# A nanobody against the ATP synthase delta subunit

The target is the delta subunit of bacterial ATP synthase, which helps link the enzyme's catalytic head to its peripheral stalk. The site is a helical surface where arginines lie alongside tyrosines, methionines and other nonpolar residues.

Target sequence: MADSVYVRRYAQAVFRMALEQKELNVWQSDLRKIASMVRDESLFALLTNREVSFDEKTRVLTERLGEIHPMALKLVSMLVVRDRLGMIEDISEEYQQLLDNYRGVEGAEVADVTTAIPLDDEDRLKLAQRITDMVGKPIVLRAKVDPGIVGGIIIRIGDKLIDGSIRSKLAALRRELGGVGK

Starting nanobody (VHH), 126 residues: EVQLLESGGGLVQAGDSLRLSCAASGRSLDDYTIGWFRQAPGKEREFVAAISWLFGVTYYADSVKGRFTISRDNAKNTVYLQMNSLKPEDTAIYYCAAGEILVGDETYRPSEYDYWGQGTQVTVSS

The two are predicted to dock like this:
């Protein structure tokens, strides 16, 4: 049933928008959240049932998804209306491949973050957005764990983007996040 | 069916600005890519700009980058083409067209678009 052309089109449209708005990591998180939601077979059946009104489906989507990007809610609502909700897992996977490609080919600004213990998804998203705001460009977060580091967290932002205002903002960010690694 | 109506064309001088509108009726454009194409006398129709209605993703021909801006107004189901720093070579009939979520190289191809407006004339004098 899933048409690979439509999956690619949806993912590329989302990726282009996320890139322009400097929200690549927000969209990655939201797409994964929506994809996880549709694995609930009862919920999927409700959302694809033609006898259930769109107003009711919208209410259910809002309750189950909580806070997501308004355009991500619009995307999932459109997939429901167009009877394409079954594509969302494939869309999320294709978006991930576009992200990986962007990092490797376009020389995207990468923020390397090393912590002594793993960042949870909430902290990872908050950190990615804070770094994006600081540098004013789309950022791809690359996190890894090194239990041997002293001081809890190491943040490196691409070698090409170094100025004084960035250094002071990074120092403030490290102070704010110092407790996370603990 | 989607029906498209262009407006806003006219005669202007080189260096002027003009805003074209593409109003849609019949269906919501939520997952349609709206493209602007133009055809000068004796030439083939060429791509100008495109926008995904739902996501606002934009595409531009190299010849218009930095001068033209495509945008949307959700409340009016309308797409705009703001044309700044107009040149005589921008003289053409401008068409809007709609295709279902076109991306990348698909956006440049007239054959990918299912619905077309009647066109509006833009004339830029020296």
């Amino acid at each position: 049933m899933a048409d690979s052309v439509y999956v690619r089109r949806y993912a590329q449209a989302v990726f282009r928008m996320a890139l322009e708005q400097k929200e690549l990591n927000v969209w990655q998180s939201d797409l994964r959240k929506i994809a996880s939601m549709v694995r609930d077979e009862s919920l999927f059946a409700l959302l694809t049932n033609r006898e259930v009104s769109f107003d009711e489906k919208t209410r259910v989507l809002t309750e189950r998804l909580g806070e997501i990007h308004p355009m991500a809610l619009k995307l999932v609502s459109m997939l429901v209306v167009r009877d394409r909700l079954g594509m969302i897992e494939d869309i999320s996977e294709e978006y991930q491949q576009l992200l990986d490609n962007y990092r490797g080919v376009e020389g995207a600004e990468v923020a390397d973050v090393t912590t002594a213990i793993p960042l949870d998804d909430e902290d990872r998203l908050k950190l990615a957005q804070r770094i994006t705001d600081m540098v004013g460009k789309p950022i791809v977060l690359r996190a890894k764990v090194d239990p041997g580091i002293v001081g809890g967290i190491i943040i490196r932002i691409g070698d090409k983007l170094i100025d004084g205002s960035i250094r002071s903002k990074l120092a403030a960010l490290r102070r704010e996040l110092g407790g996370v690694g603990k | 069916e989607v029906q498209l109506l262009e407006s806003g064309g006219g005669l202007v001088q080189a260096g002027d600005s003009l805003r074209l509108s593409c109003a849609a009726s019949g269906r919501s454009l939520d997952d349609y890519t709206i493209g602007w194409f133009r055809q000068a006398p004796g030439k083939e129709r060429e791509f100008v700009a495109a926008i995904s209605w739902l996501f606002g993703v934009t595409y531009y021909a190299d010849s218009v980058k930095g001068r033209f801006t495509i945008s949307r107004d959700n409340a009016k189901n309308t797409v705009y083409l703001q044309m700044n720093s107009l040149k005589p070579e921008d003289t053409a009939i401008y068409y809007c067209a709609a295709g279902e979520i076109l991306v990348g190289d698909e956006t440049y191809r007239p054959s990918e678009y299912d619905y077309w407006g009647q066109g509006t004339q833009v004339t830029v004098s020296s």

All structures and binding effects described here are computed estimates, and only experiments could confirm them. Numbering runs sequentially along each chain, without an antibody scheme. Each candidate is built from and compared with the incumbent, the best design up to that point.

In the starting model, the binder's CDR2 sets L54 and F55 against a nonpolar patch that includes target M17, W27, M71 and M78. CDR3 runs along the helix bearing target Y6, R9 and A13, while CDR1 faces target R82.

## CDR1, CDR3 and the target's arginines

The first candidate combines D31L in CDR1 with L102D in CDR3, and predicted affinity falls. In the incumbent, binder D31 forms a salt bridge with target R82, while L102 only grazes target R9. The candidate cannot be placed on the target with confidence, so its contacts are unknown. Leucine cannot pair with an arginine's charge, which is a plausible cost, but either edit could be responsible.

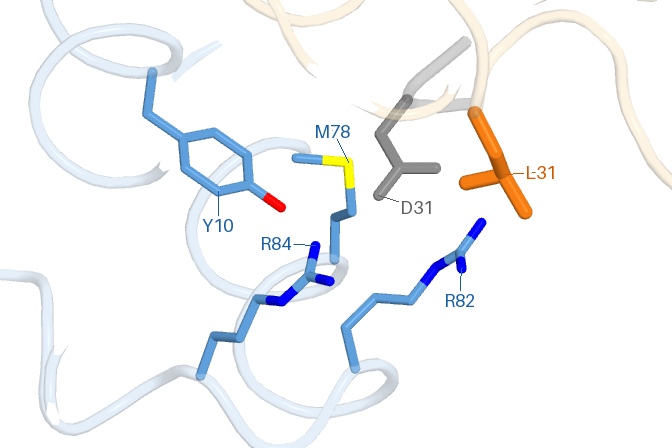
D31L, with the variant laid onto the earlier pose near target Y10, M78, R82 and R84; in the close-ups the old side chain is gray, the new one orange and the target's residues blue. Each close-up shows one of several predicted models, with close polar atoms joined by dashes; only those that persist from model to model count as bonds in the text.

With V103D in CDR3, predicted affinity rises sharply. The valine lay against target R9, Q12 and A13, whereas the aspartate forms a salt bridge with target R16. The whole pose shifts: binder W53 meets target R9, L54 meets target Y10, and R27 no longer sits close to the like charge of target R82. Binder E100 gives up its salt bridges to target R82 and R84. An acid seems well suited to this arginine-lined helix, although the new seating may supply part of the gain. This candidate becomes the incumbent.

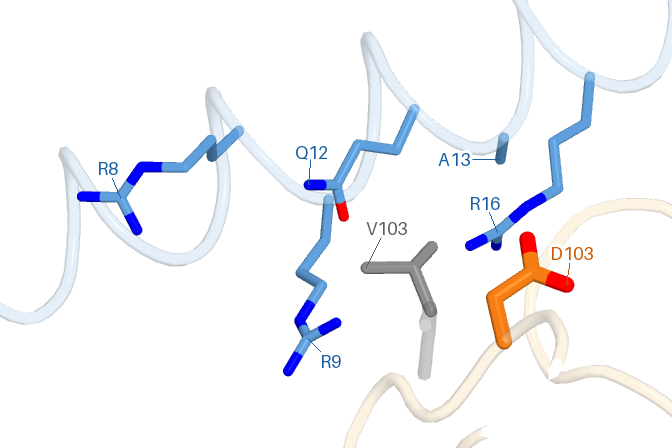
V103D beside target R8, R9, Q12, A13 and R16.

D103T, at the same position, is computed to be strongly unfavorable. Threonine has no charge with which to replace the salt bridge to target R16, and the model finds no reliable binding arrangement. Valine and threonine are both neutral and both fare much worse than aspartate, so the likely requirement is negative charge, with polarity alone being insufficient.

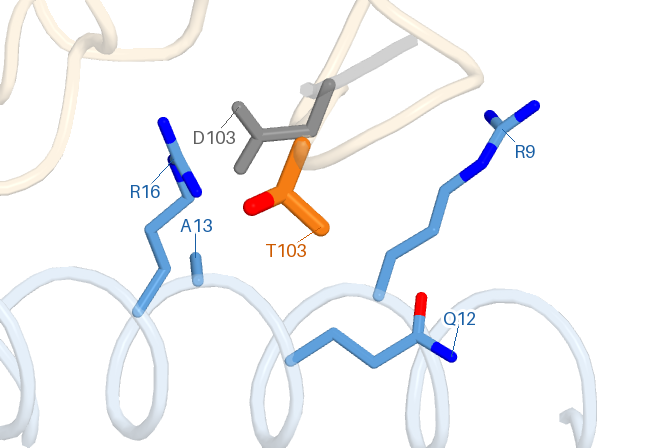
D103T with target R9, Q12, A13 and R16.

## CDR2 and the nonpolar patch

The CDR2 edit F55V is expected to hurt badly. In the incumbent, the phenylalanine ring rests among target A13, V14, M17 and M71. The candidate's placement is uncertain, but valine is much shorter and probably cannot span that patch.

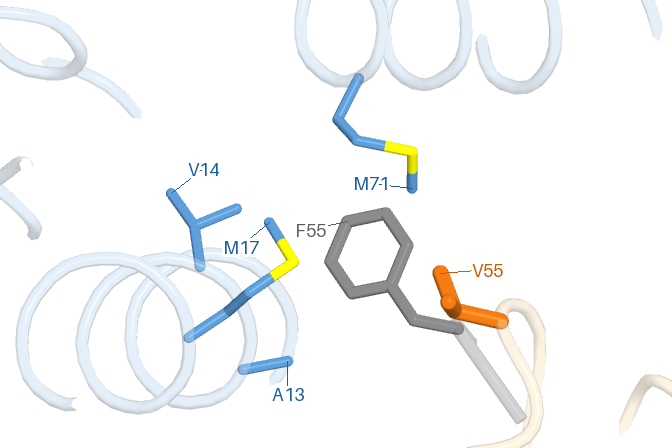
F55V, with the variant laid onto the earlier pose by target A13, V14, M17 and M71.

Predicted affinity is also far lower with F55M. Methionine offers more reach toward the same target residues, yet it too yields no dependable pose. Hydrophobicity and length do not appear to be enough, which suggests that the patch prefers the broad, rigid face of an aromatic ring.

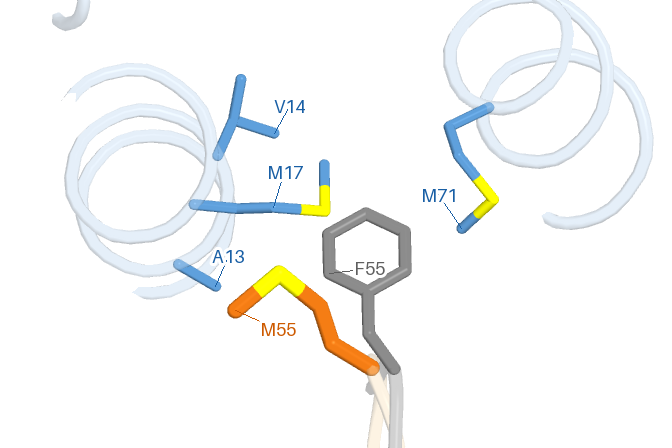
F55M, with the variant laid onto the earlier pose near target A13, V14, M17 and M71.

## CDR3 along the helix from Y6 to R16

G104Y is predicted to be very harmful. The glycine makes only a glancing contact with target R16, while the tyrosine lies across target Q12, A13 and R16. The pose shifts with it. Binder E100 and L102 pick up contacts with target R9, including a salt bridge from E100, but E100 loses its hydrogen bond to target Y6, and binder I101 leaves both Y6 and R9. The ring seems to gain its contacts by unseating the earlier part of the loop.

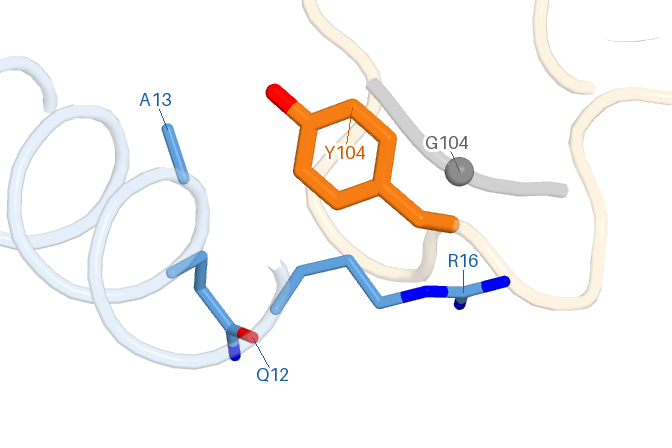
G104Y next to target Q12, A13 and R16.

One position along, D105K makes predicted affinity fall steeply. Neither the aspartate nor the lysine holds a consistent contact with the target, so direct interactions do not explain the result. Adding positive charge near an arginine-rich surface may be costly even at a distance, or the loop's shape may change.

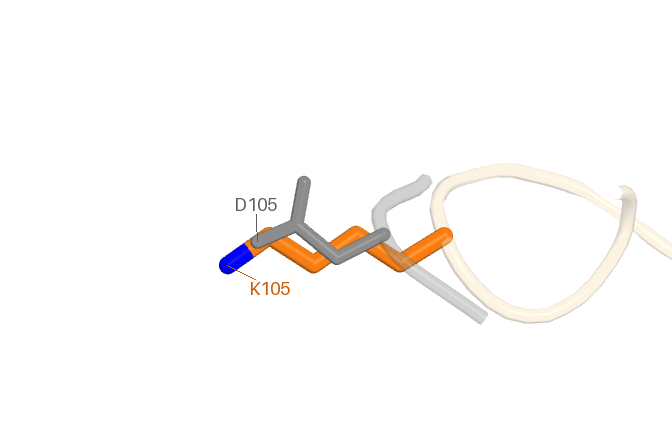
D105K, with no target residue close enough to be drawn.

The edit I101T is computed to be favorable. Isoleucine rests against target Y6 and R9, and threonine keeps both contacts while adding a hydrogen bond to R9. Both side chains branch at the beta carbon, so threonine can plausibly fill a similar space while offering a hydroxyl to a polar neighbor. The incumbent now carries I101T and V103D.

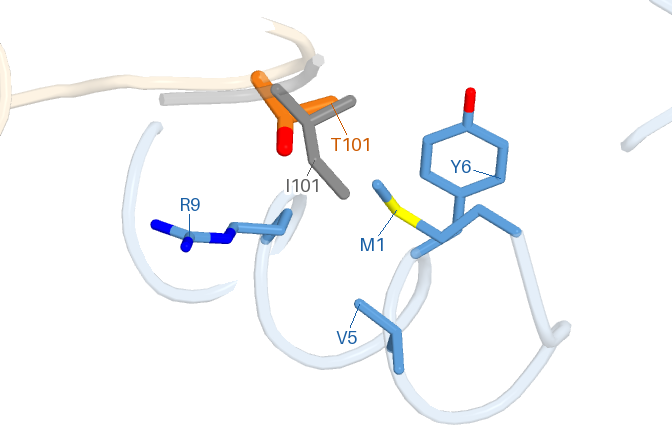
I101T with target M1, V5, Y6 and R9.

The next candidate pairs the reversal T101I with R109D, and its predicted affinity is much lower. Isoleucine still touches target Y6 and R9, but the hydrogen bond is gone. Binder position 109 has no lasting target contact as either arginine or aspartate. The drop is larger than the earlier gain from threonine, hinting that R109D adds a cost of its own, perhaps through loop structure. Making the binder more acidic is evidently no guarantee of improvement.

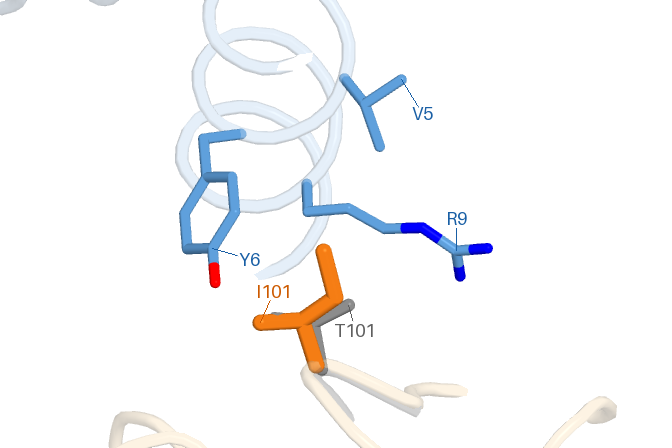
T101I, with the old binder laid onto the new pose near target V5, Y6 and R9.

## The three loops across the site

Back in CDR2, L54D is expected to hurt. The leucine nestles among target Y10, A13, L75 and M78, and the aspartate retains only M78. Its neighbors find new interactions: binder W53 touches target Y6 and makes a backbone hydrogen bond with R82, and F55 makes one with target K74. These apparently fail to repay the cost of putting a charge in a largely nonpolar spot.

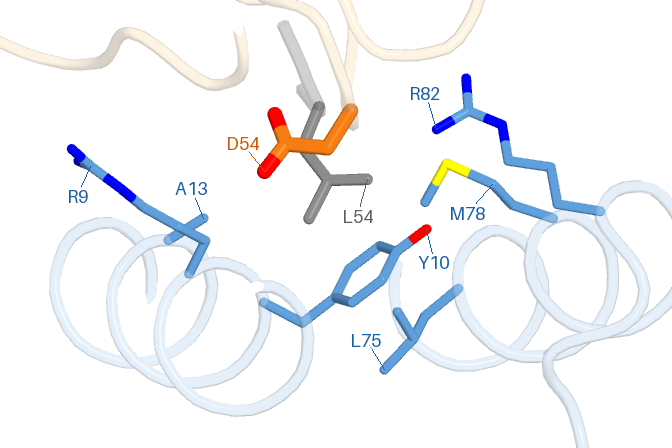
L54D among target R9, Y10, A13, L75, M78 and R82.

Together, D105P and T107V in CDR3 are predicted to be helpful. Proline just brushes target R16, where aspartate had no regular contact, and position 107 has no steady partner on the target before or after. So small a change in contacts does not account for the gain. Proline may restrain the loop in a useful shape, but the credit cannot be divided between the edits. The result does show that position 105 can do without an acid, so the earlier lysine probably suffered from more than the loss of aspartate. Both edits join I101T and V103D in the incumbent.

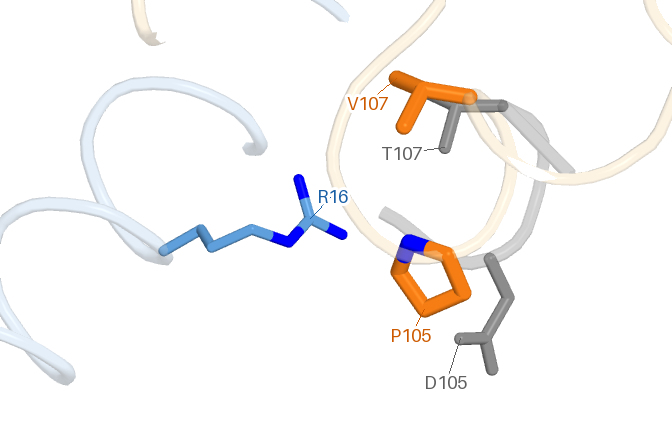
D105P and T107V, with target R16.

Predicted affinity falls when D30A in CDR1 is combined with E106D in CDR3. Binder D30 lies against target R82 and shares a backbone hydrogen bond with it, whereas alanine makes only faint contact. At position 106, the shorter aspartate loses the glutamate's salt bridge to target R9. The bridge from binder D103 to target R16 disappears as well. Both loops loosen their hold on arginines, and neither edit can be singled out.

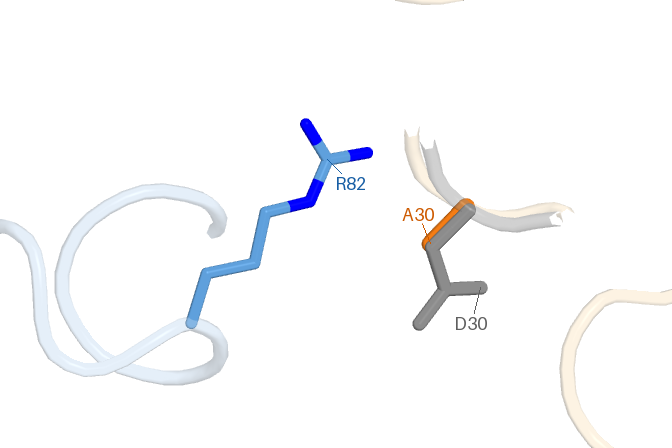
D30A beside target R82.

A candidate carrying L54F and T101L is computed to be unfavorable. Binder L54 contacts target Y10, L75 and M78, but the larger phenylalanine moves over to A13, V14 and M17. Binder F55 in turn leaves V14 and M17 and picks up target K74 and M78, as though the two rings compete for one patch. Meanwhile, leucine at 101 keeps target Y6 and R9 but cannot make threonine's hydrogen bond. Either the CDR2 rearrangement or the missing hydroxyl could explain the loss.

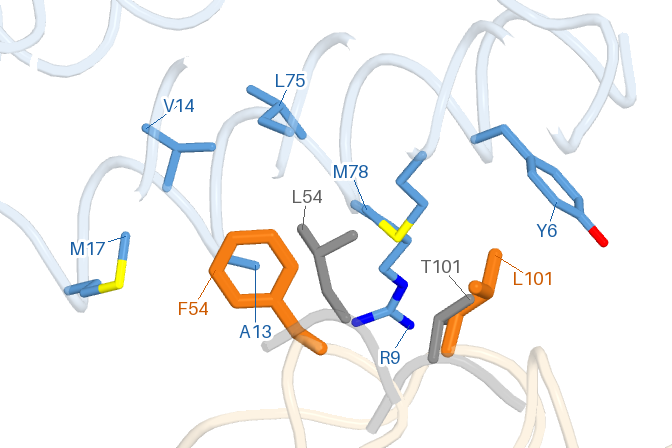
L54F and T101L with target Y6, R9, A13, V14, M17, L75 and M78.

F55M, now made on the current incumbent, is again predicted to be very harmful. The phenylalanine here contacts target V14, M17 and M71, and with methionine the complex has no trustworthy geometry. The apparent need for the ring persists despite the intervening CDR3 edits.

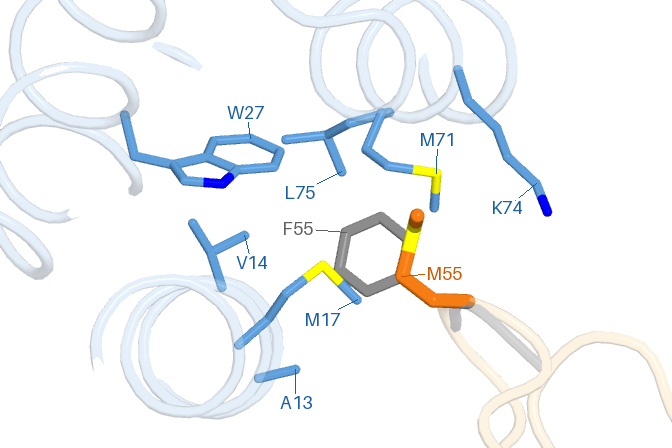
F55M, with the variant laid onto the earlier pose by target A13, V14, M17, W27, M71, K74 and L75.

The conservative CDR1 edit D31E leaves predicted affinity far lower. In the incumbent, binder D31 rests against target Y6, hydrogen-bonds to it, and forms salt bridges with both R82 and R84. Glutamate keeps the R84 bridge and still touches Y6 and R82, but it loses the R82 bridge and hydrogen-bonds to target Y10 instead of Y6. The charge is unchanged, so the extra methylene probably carries the carboxylate past the point where it can serve all these partners.

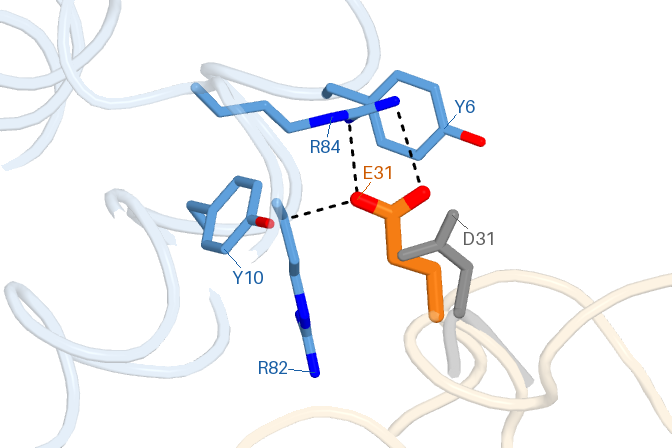
D31E with target Y6, Y10, R82 and R84.

In CDR3, G104S is expected to hurt a great deal. Serine turns glycine's light touch on target R16 into a backbone hydrogen bond, but binder E106 loses its salt bridge to target R9. Since a small side chain and the bulky tyrosine both do poorly here, the loop may depend on a backbone conformation or close clearance that glycine allows.

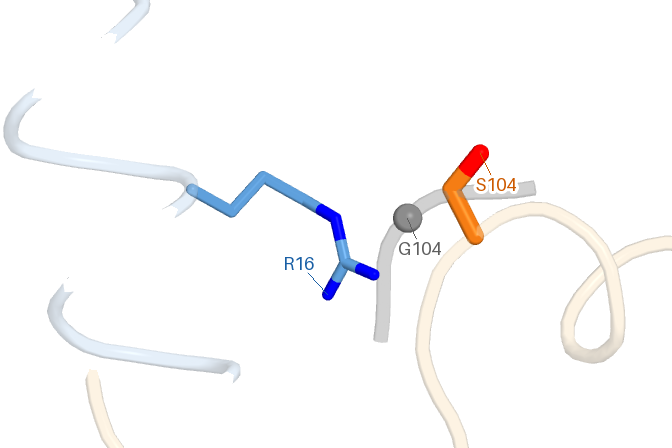
G104S next to target R16.

D31F is computed to be highly unfavorable. The ring lies against target M78 and R82, replacing the aspartate's hydrogen bond to target Y6 and its salt bridges to R82 and R84. Nonpolar contact seems a poor exchange for that network. Taken with the glutamate result, this suggests that both the charge and the length of aspartate matter.

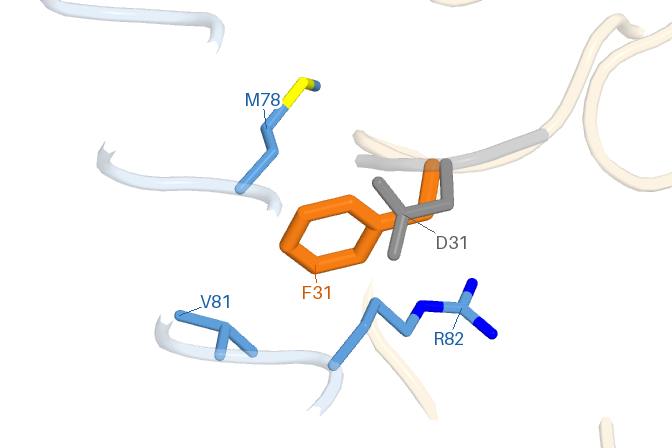
D31F, with the old binder laid onto the new pose near target M78, V81 and R82.

## The complete interface

The best design overall carries I101T, V103D, D105P and T107V, all in CDR3. Its predicted affinity is far higher than that of the starting nanobody, and its interface is modelled with confidence.

Final sequence: EVQLLESGGGLVQAGDSLRLSCAASGRSLDDYTIGWFRQAPGKEREFVAAISWLFGVTYYADSVKGRFTISRDNAKNTVYLQMNSLKPEDTAIYYCAAGETLDGPEVYRPSEYDYWGQGTQVTVSS

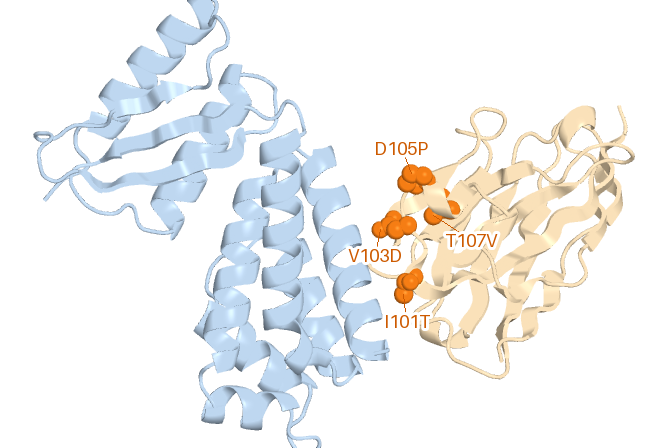
The whole final complex, with the target in pale blue, the binder in pale orange and the side chains that differ from the start as orange spheres.

The predictions favor a binder that covers the target's nonpolar patch and meets the surrounding arginines with precisely placed acids. In CDR2, that means phenylalanine at 55 against target V14, M17 and M71, and leucine at 54 against Y10, L75 and M78. Binder W53 lies on target R9 and Y10, though it was never varied.

On the polar side, they favor aspartate at 31 for target Y6, R82 and R84, aspartate at 103 for R16, and threonine's hydroxyl at 101 for R9. Binder D30 against R82, E100 against Y6 and E106 against R9 complete the modelled network, although none was tested alone. Within CDR3, glycine is preferred at 104, and proline at 105 and valine at 107 are supported as a pair.

The predictions argue against valine or methionine in place of the ring at 55, an acid at 54, a side chain at 104, lysine at 105, and neutral replacements for the aspartates at 31 and 103. Even a swap between aspartate and glutamate calls for caution, because this surface appears to select for where a charge sits as well as for its sign.